Scientist: The target is a DUF559 domain-containing protein from Deinococcus, and the binder is a nanobody.

Target sequence: MRVIYSAALIQRAREGRQQPTPAERRLWLNFLRGHPARFRRQVPVMGYILDFYSPSARLCLELDGQTHDGAAAQAYDAERTRQLEAAGIRVVRFTNADVLGNLEGVCVKIELALQGEVVSLTRM

Starting nanobody: QLQLQESGPGLVKPSETLSLTCTVSGGPVLSRKYASGWIRQPPGKGLEWIGHIFLSRRTLYNPSLENRVTISVDTSKNQFSLKLSSVTAADTAVYYCARSRFSADRPATPDVRGQGTLVTVSS

Structure prediction before any mutation:
């Protein structure tokens, strides 16, 4: 059974790759581009567009800048994570502030995730 | 016990390449939960990180130096190295190899460090 993506989803993925946020650009250019895990940007998977994804590691990296705190936004994010994780895709999230202000710490957490370690927002 | 020891020339001419090697004993040069890297301290100044290499072999460099720096590893010799090209007098410093445990928010502070080696850039 073939996974079929809408033209709109494919176009949004292309647009995201052409117009990255400052944090996305910083993480991509300084660390993820050329990484042996072969990360890709703005990858359509299961009806979602993932900020960065490594198929070989089954690892999704998400940059959350200005997340709405409403219950609906939180429910959408939780359902997104649940569905990705049920499919065996690990999701690790960073704030844009962390990427812009603490890139080394972000990269360390990515390396730990690639090594199979559990990386959570509460683990510091 | 893990030990790190720098080696390489103490004098380098301007425009040439500074080249240092760190020999690791008492443990592997690449390991889980650690990054191996280089830091330096110019005379009378604070420590400045140069870059790290991870178990994945991916490097992360200080943006101010990234166009001139290469960090590499030789696991057969249990060594990692620094090359800094096109040096000037501003690159005179004590150079340390270091190993940092992943502990989150203090990436520039190593938990194991060599004794340091002075490299002078002079005509």
């Amino acid at each position: 059974m073939r996974v079929i993506y809408s033209a709109a989803l494919i176009q949004r993925a292309r647009e995201g790759r052409q117009q990255p946020t400052p944090a996305e650009r910083r993480l991509w250019l300084n660390f993820l581009r050329g990484h042996p895990a072969r990360f890709r940007r703005q990858v359509p998977v299961m009806g979602y567009i993932l900020d960065f994804y490594s198929p070989s590691a089954r690892l999704c990296l998400e940059l959350d800048g200005q997340t709405h705190d409403g219950a609906a936004a939180q429910a959408y994010d939780a359902e997104r994570t649940r569905q990705l994780e049920a499919a065996g895709i690990r999701v690790v999230r960073f704030t844009n502030a962390d990427v812009l202000g603490n890139l080394e710490g972000v990269c360390v957490k990515i390396e730990l995730a690639l090594q199979g370690e559990v990386v959570s927002l509460t683990r510091m | 016990q893990l030990q790190l020891q720098e080696s390489g020339p103490g004098l380098v001419k301007p425009s040439e390449t500074l080249s240092l090697t760190c020999t690791v004993s008492g443990g592997p040069v690449l390991s889980r939960k650690y990054a191996s890297g280089w830091i330096r301290q110019p005379p009378g100044k604070g420590l400045e990180w140069i870059g790290h290499i991870f178990l994945s072999r991916r490097t992360l460099y200080n943006p101010s130096l990234e166009n001139r720096v290469t960090i590499s590893v030789d696991t057969s010799k249990n060594q990692f190295s620094l090359k800094l090209s096109s040096v000037t007098a501003a690159d005179t410093a004590v150079y340390y190899c270091a190993r940092s445990r992943f502990s989150a928010d203090r990436p520039a502070t190593p938990d194991v460090r060599g004794q340091g080696t002075l490299v002078t850039v002079s005509s």

Where do they meet?

Colleague: On target helices and neighbouring loops, where hydrophobic Phe31, Val108 and Leu112 lie among acidic Glu104, Glu111 and Glu117. Numbering is sequential along each chain, with no antibody scheme. All structures and binding outcomes here are predicted, not measured.

Scientist: The first round swaps the binder's arginine 32 to tyrosine, in CDR1. The arginine rests against target Gln115, hydrogen-bonds to its backbone and forms a salt bridge with Glu117. Could tyrosine boost binding?

Colleague: No, it is predicted to reduce binding. The variant cannot be placed reliably, but losing the charge that pairs with target Glu117 is a plausible cause.

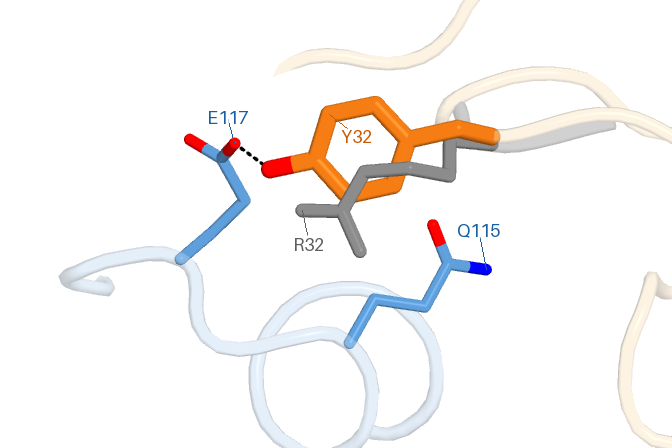
Arginine 32 to tyrosine, with the old side chain gray, the new one orange, and target Gln115 and Glu117 blue. Each close-up shows one of several predicted models, with close polar atoms joined by dashes; the text follows the consensus of the predictions, so the two can differ.

Scientist: Any benefit from swapping that same arginine 32 to glutamine?

Colleague: None. It's a predicted liability, again with an uncertain pose. Glutamine can hydrogen-bond but is neutral, which suggests that polarity alone cannot replace arginine's charge and reach.

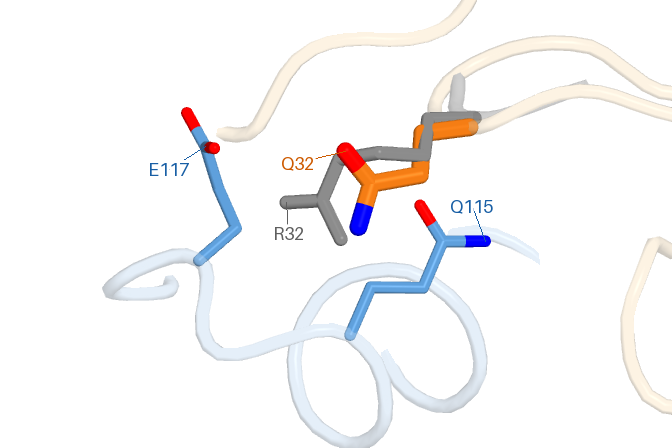
Arginine 32 to glutamine, beside target Gln115 and Glu117.

Scientist: In CDR3, binder Ala104 has no lasting contact with the target. Does alanine 104 to leucine enhance binding?

Colleague: Yes, it is predicted to. Leucine reaches target Lys109 and Leu112, probably burying nonpolar surface that alanine is too short to cover. This variant becomes the parent, the best design so far, on which the next swap is made.

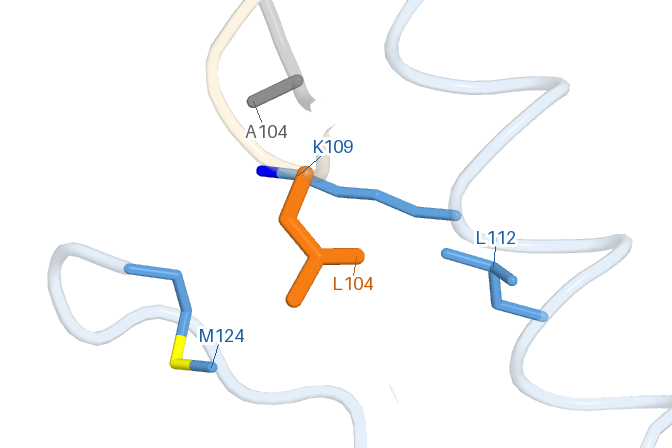
Alanine 104 to leucine, with target Lys109, Leu112 and Met124.

Scientist: Binder Ser56, in CDR2, hydrogen-bonds to target Glu111. Should the variant taking serine 56 to lysine bind worse than the parent?

Colleague: Yes, far worse by prediction, and no dependable pose emerges. Lysine beside glutamate sounds attractive, but its long side chain may not fit where a small hydroxyl does.

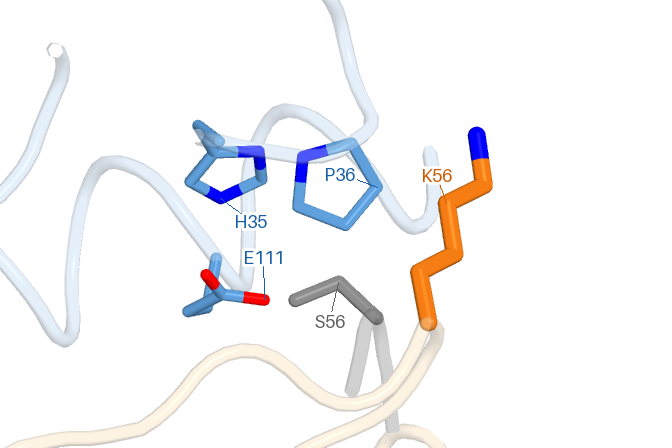
Serine 56 to lysine, laid onto the parent's pose near target His35, Pro36 and Glu111.

Scientist: The binder's Asp105, in CDR3, lies against target Met124. Does aspartate 105 to valine leave affinity intact?

Colleague: No, predicted affinity drops sharply, and the binding position becomes uncertain. Valine might seem a good partner for methionine, but a hydrophobic residue that branches close to the backbone may disturb the loop.

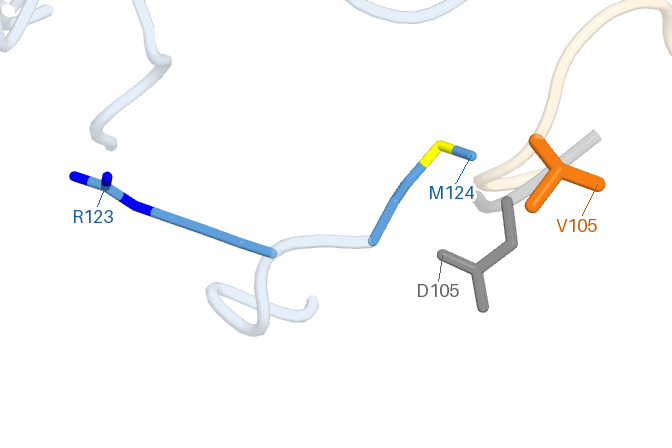
Aspartate 105 to valine, with target Arg123 and Met124.

Scientist: Binder Phe54, in CDR2, presses against target Phe31 and Glu111. Could phenylalanine 54 to isoleucine strengthen binding?

Colleague: No, it is expected to weaken binding greatly. There is no trustworthy pose to inspect, but isoleucine presumably cannot reproduce the flat ring's fit against target Phe31.

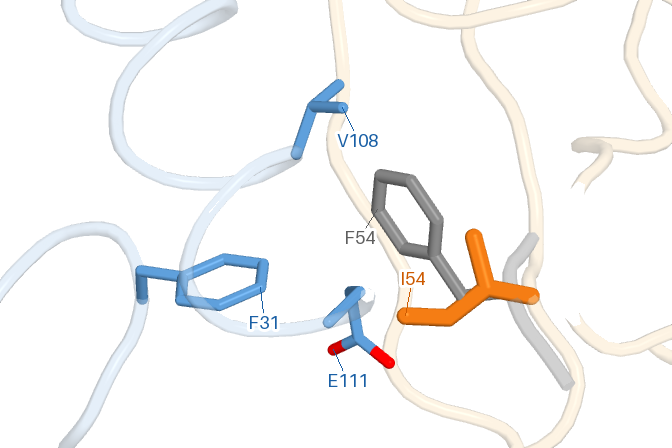
Phenylalanine 54 to isoleucine, laid onto the parent's pose by target Phe31, Val108 and Glu111.

Scientist: Back to the binder residue beside target Met124. Any binding benefit from aspartate 105 to lysine?

Colleague: No benefit and no harm are predicted, so the parent stays. Lysine makes no persistent target contact. Since reversing the charge is tolerated, the loss with valine probably isn't about removing a negative charge.

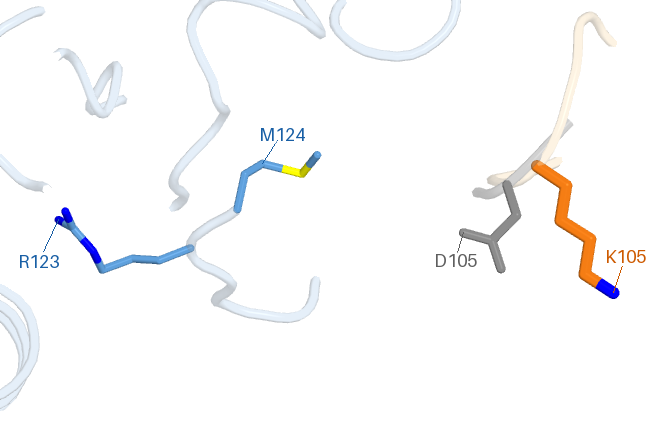
Aspartate 105 to lysine, with target Arg123 and Met124.

Scientist: Binder Pro107, also in CDR3, has no consistent partner on the target. Does proline 107 to glycine enhance binding?

Colleague: Yes, modelled binding improves, and the glycine joins Leu104 in the parent. It only grazes target Glu104, Gly105 and Val108, so the gain may come from letting the loop settle without proline's rigid ring.

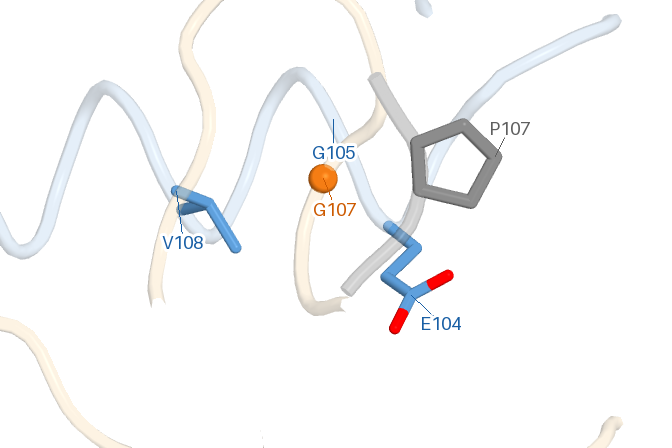
Proline 107 to glycine, with target Glu104, Gly105 and Val108.

Scientist: This round takes phenylalanine 54 to leucine, replacing the binder's ring against target Phe31 and Glu111. Should that bind worse than the parent?

Colleague: Yes, it is expected to bind far worse, with no convincing placement. Both leucine and isoleucine fall short, suggesting that this spot needs aromatic shape as well as hydrophobicity.

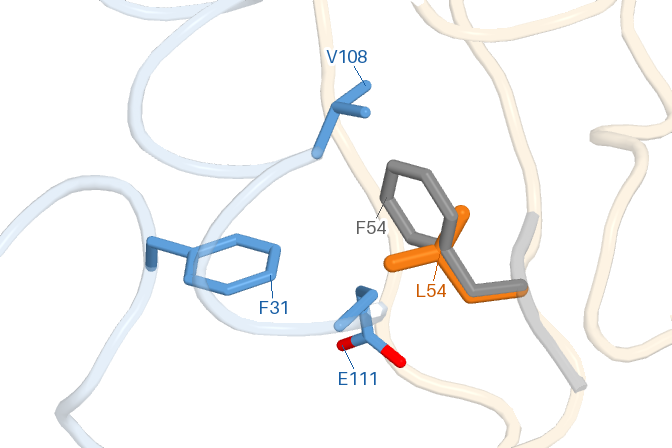
Phenylalanine 54 to leucine, laid onto the parent's pose by target Phe31, Val108 and Glu111.

Scientist: The backbone of binder Ala108, in CDR3, hydrogen-bonds to target Glu104. Does alanine 108 to arginine preserve affinity?

Colleague: No, computed affinity drops. Arginine forms a salt bridge with target Glu104, but the nanobody shifts. Its Phe54 gains contact with target Cys107 and Val108, and its Ser56 gains a backbone hydrogen bond to target Glu111. Meanwhile, binder Arg32 and Lys33 lose their hydrogen bonds to target Gln115, and Lys33 loses its salt bridge to target Glu117. The CDR1 losses seem to outweigh the gains.

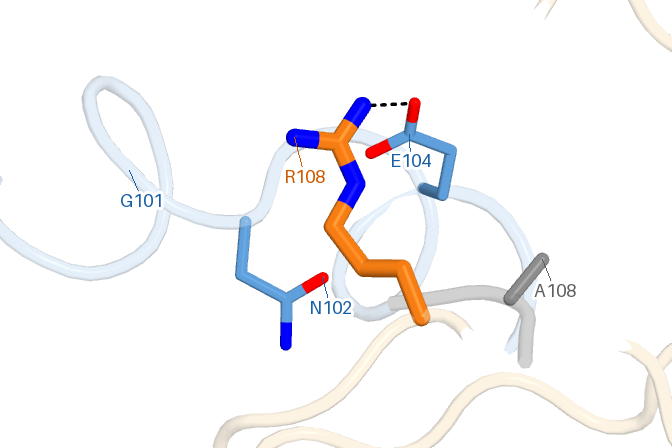
Alanine 108 to arginine, with the parent laid onto the new pose near target Gly101, Asn102 and Glu104.

Scientist: Binder Phe102, in CDR3, sits against target Val108, Glu111 and Leu112. Could phenylalanine 102 to tryptophan boost binding?

Colleague: No, it is predicted to cut binding severely, leaving the pose unresolved. The larger ring system may be too bulky for this face of the target helix.

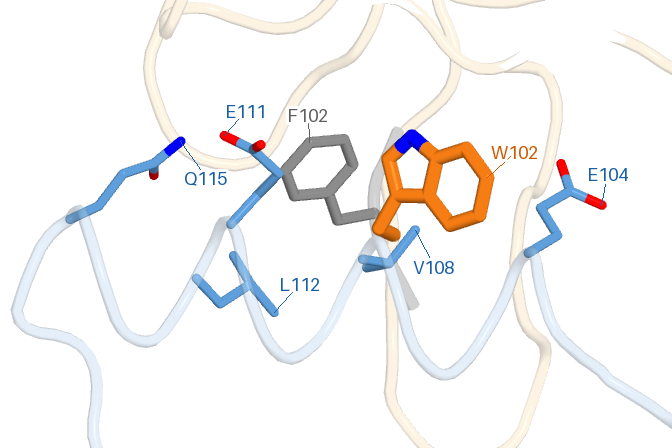
Phenylalanine 102 to tryptophan, with target Glu104, Val108, Glu111, Leu112 and Gln115.

Scientist: In CDR1, binder Lys33 lies along target Glu117 and pairs with its charge, while its backbone hydrogen-bonds to target Gln115. Any benefit from lysine 33 to tyrosine?

Colleague: None. It's a large predicted liability. Tyrosine keeps the backbone bond, touches target Leu112 and Glu117, and hydrogen-bonds to that glutamate. The salt bridge is gone, though, and neutral contacts apparently cannot make up for it.

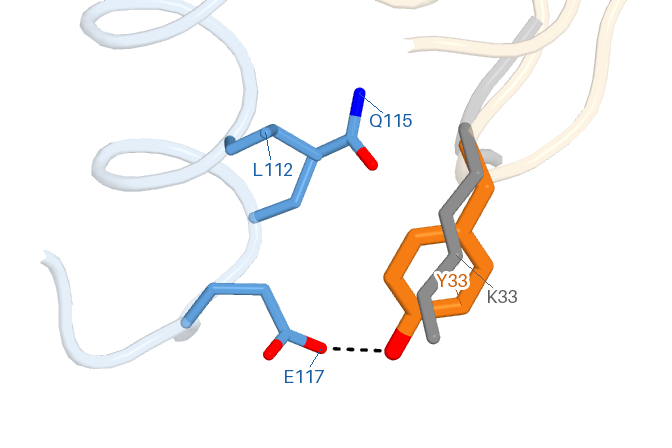
Lysine 33 to tyrosine, with target Leu112, Gln115 and Glu117.

Scientist: The parent's Gly107 just brushes target Glu104, Gly105 and Val108. Does glycine 107 to tryptophan enhance binding?

Colleague: No, predicted binding falls steeply, and no clear pose is found. Together with glycine's advantage over proline, that suggests the loop passes close to the helix, with little room for a side chain.

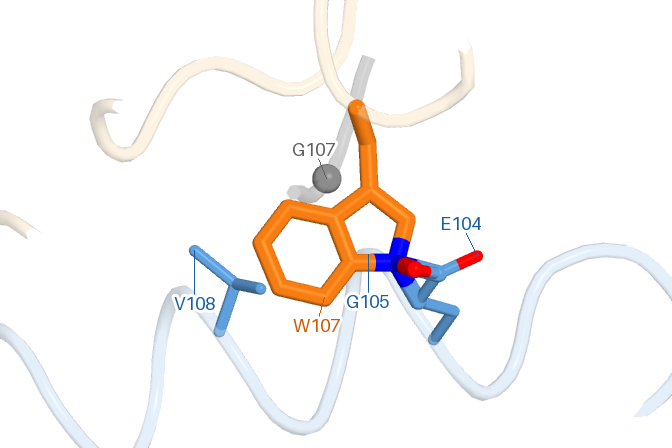
Glycine 107 to tryptophan, with target Glu104, Gly105 and Val108.

Scientist: Swapping the binder's serine 56 to asparagine replaces the hydroxyl bonded to target Glu111. Should this variant bind worse than the parent?

Colleague: Yes, far worse in the prediction. Asparagine instead makes a backbone hydrogen bond with target Gln115, and the nanobody moves. Its Trp49 meets target Glu104, and its His52 meets target Val108. Binder Arg32 gains a backbone bond to target Gln115 but loses its packing there and its salt bridge to Glu117, while binder Lys33 loses its bond to Gln115. As with lysine, the replacement may be too large for serine's place.

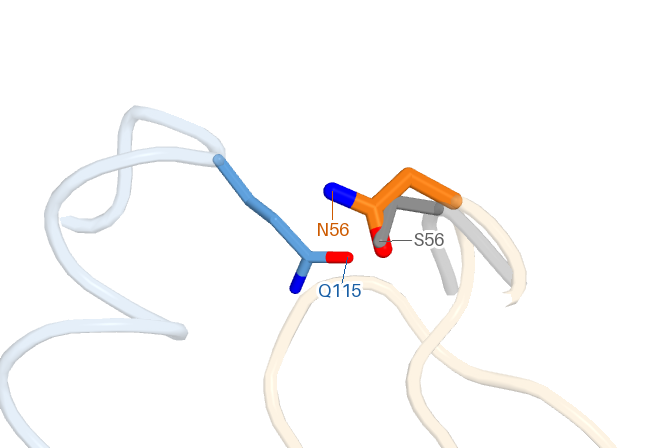
Serine 56 to asparagine, with the parent laid onto the new pose near target Gln115.

Scientist: In the current parent, Asp105 has no regular target contact. Does aspartate 105 to glutamate leave affinity intact?

Colleague: No, modelled affinity drops. Glutamate makes no lasting contact either, so the contacts don't explain why this conservative swap costs something when lysine does not.

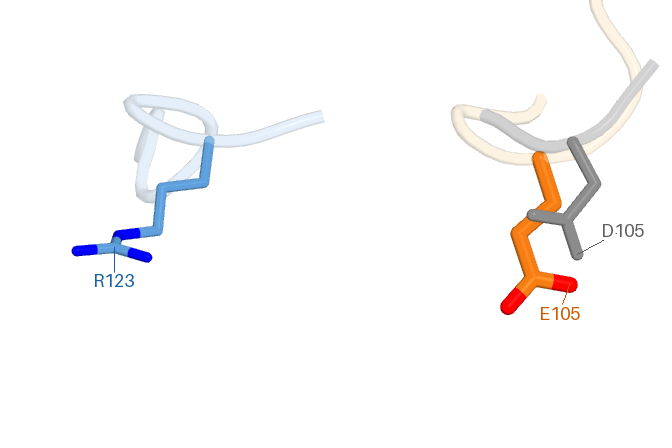
Aspartate 105 to glutamate, near target Arg123.

Scientist: Return to the binder's ring against target Val108, Glu111 and Leu112. Could phenylalanine 102 to leucine boost binding?

Colleague: Yes, it is predicted to boost binding greatly, and the swap is kept. Leucine holds on to target Val108 and Leu112 but no longer rests on Glu111, and binder Leu104 now also reaches target Val119. Given the result with tryptophan, a smaller hydrophobic side chain probably lets CDR3 seat more snugly.

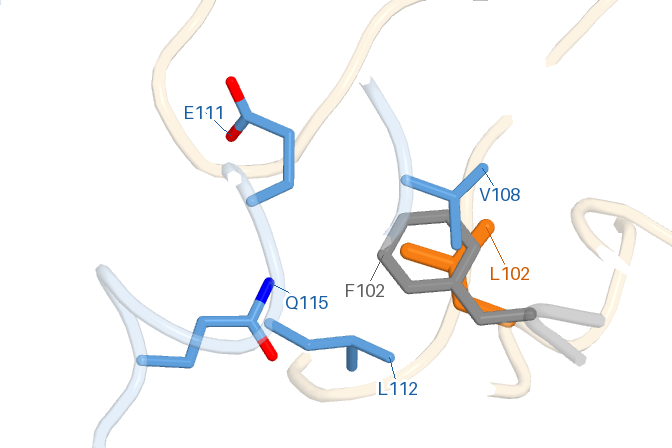
Phenylalanine 102 to leucine, with target Val108, Glu111, Leu112 and Gln115.

Scientist: Which design ranks best overall?

Colleague: The one combining alanine 104 to leucine, proline 107 to glycine and phenylalanine 102 to leucine. It is predicted to bind far better than the start, and its interface is modelled with confidence.

Its sequence: QLQLQESGPGLVKPSETLSLTCTVSGGPVLSRKYASGWIRQPPGKGLEWIGHIFLSRRTLYNPSLENRVTISVDTSKNQFSLKLSSVTAADTAVYYCARSRLSLDRGATPDVRGQGTLVTVSS

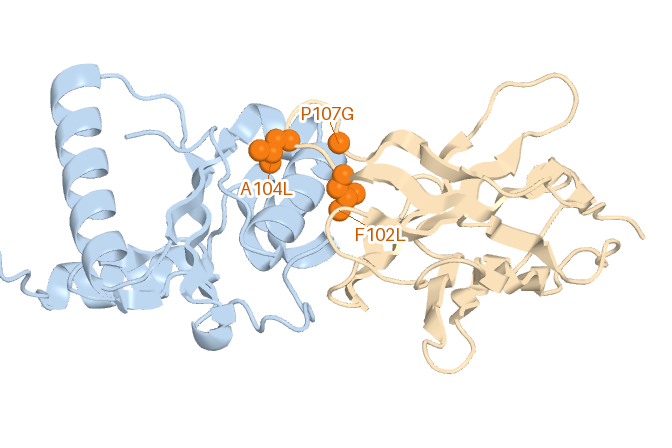
The whole final complex, with the target pale blue, the binder pale orange and the side chains that differ from the start as orange spheres.

Scientist: So what does this target want from a binder?

Colleague: In CDR1, the predictions favor positive side chains, Arg32 and Lys33, facing target Glu117. In CDR2, they favor aromatic Phe54 against target Phe31, and small Ser56 bonded to target Glu111. Binder His52, Leu55, Arg58 and Leu60 also contribute contacts, though no swap tests them. In CDR3, the predictions favor medium-sized hydrophobic residues, Leu102 and Leu104, over target Val108, Leu112 and Val119, with glycine at binder position 107.

The binder changes to avoid are neutral residues at 32 or 33, aliphatic ones at 54, larger ones at 56, and tryptophan at 102 or 107. Position 105 tolerates lysine but disfavors valine and glutamate, despite making little contact. A new salt bridge, like the one from arginine at 108, appears to be a poor trade if it loosens CDR1's hold on target Gln115 and Glu117.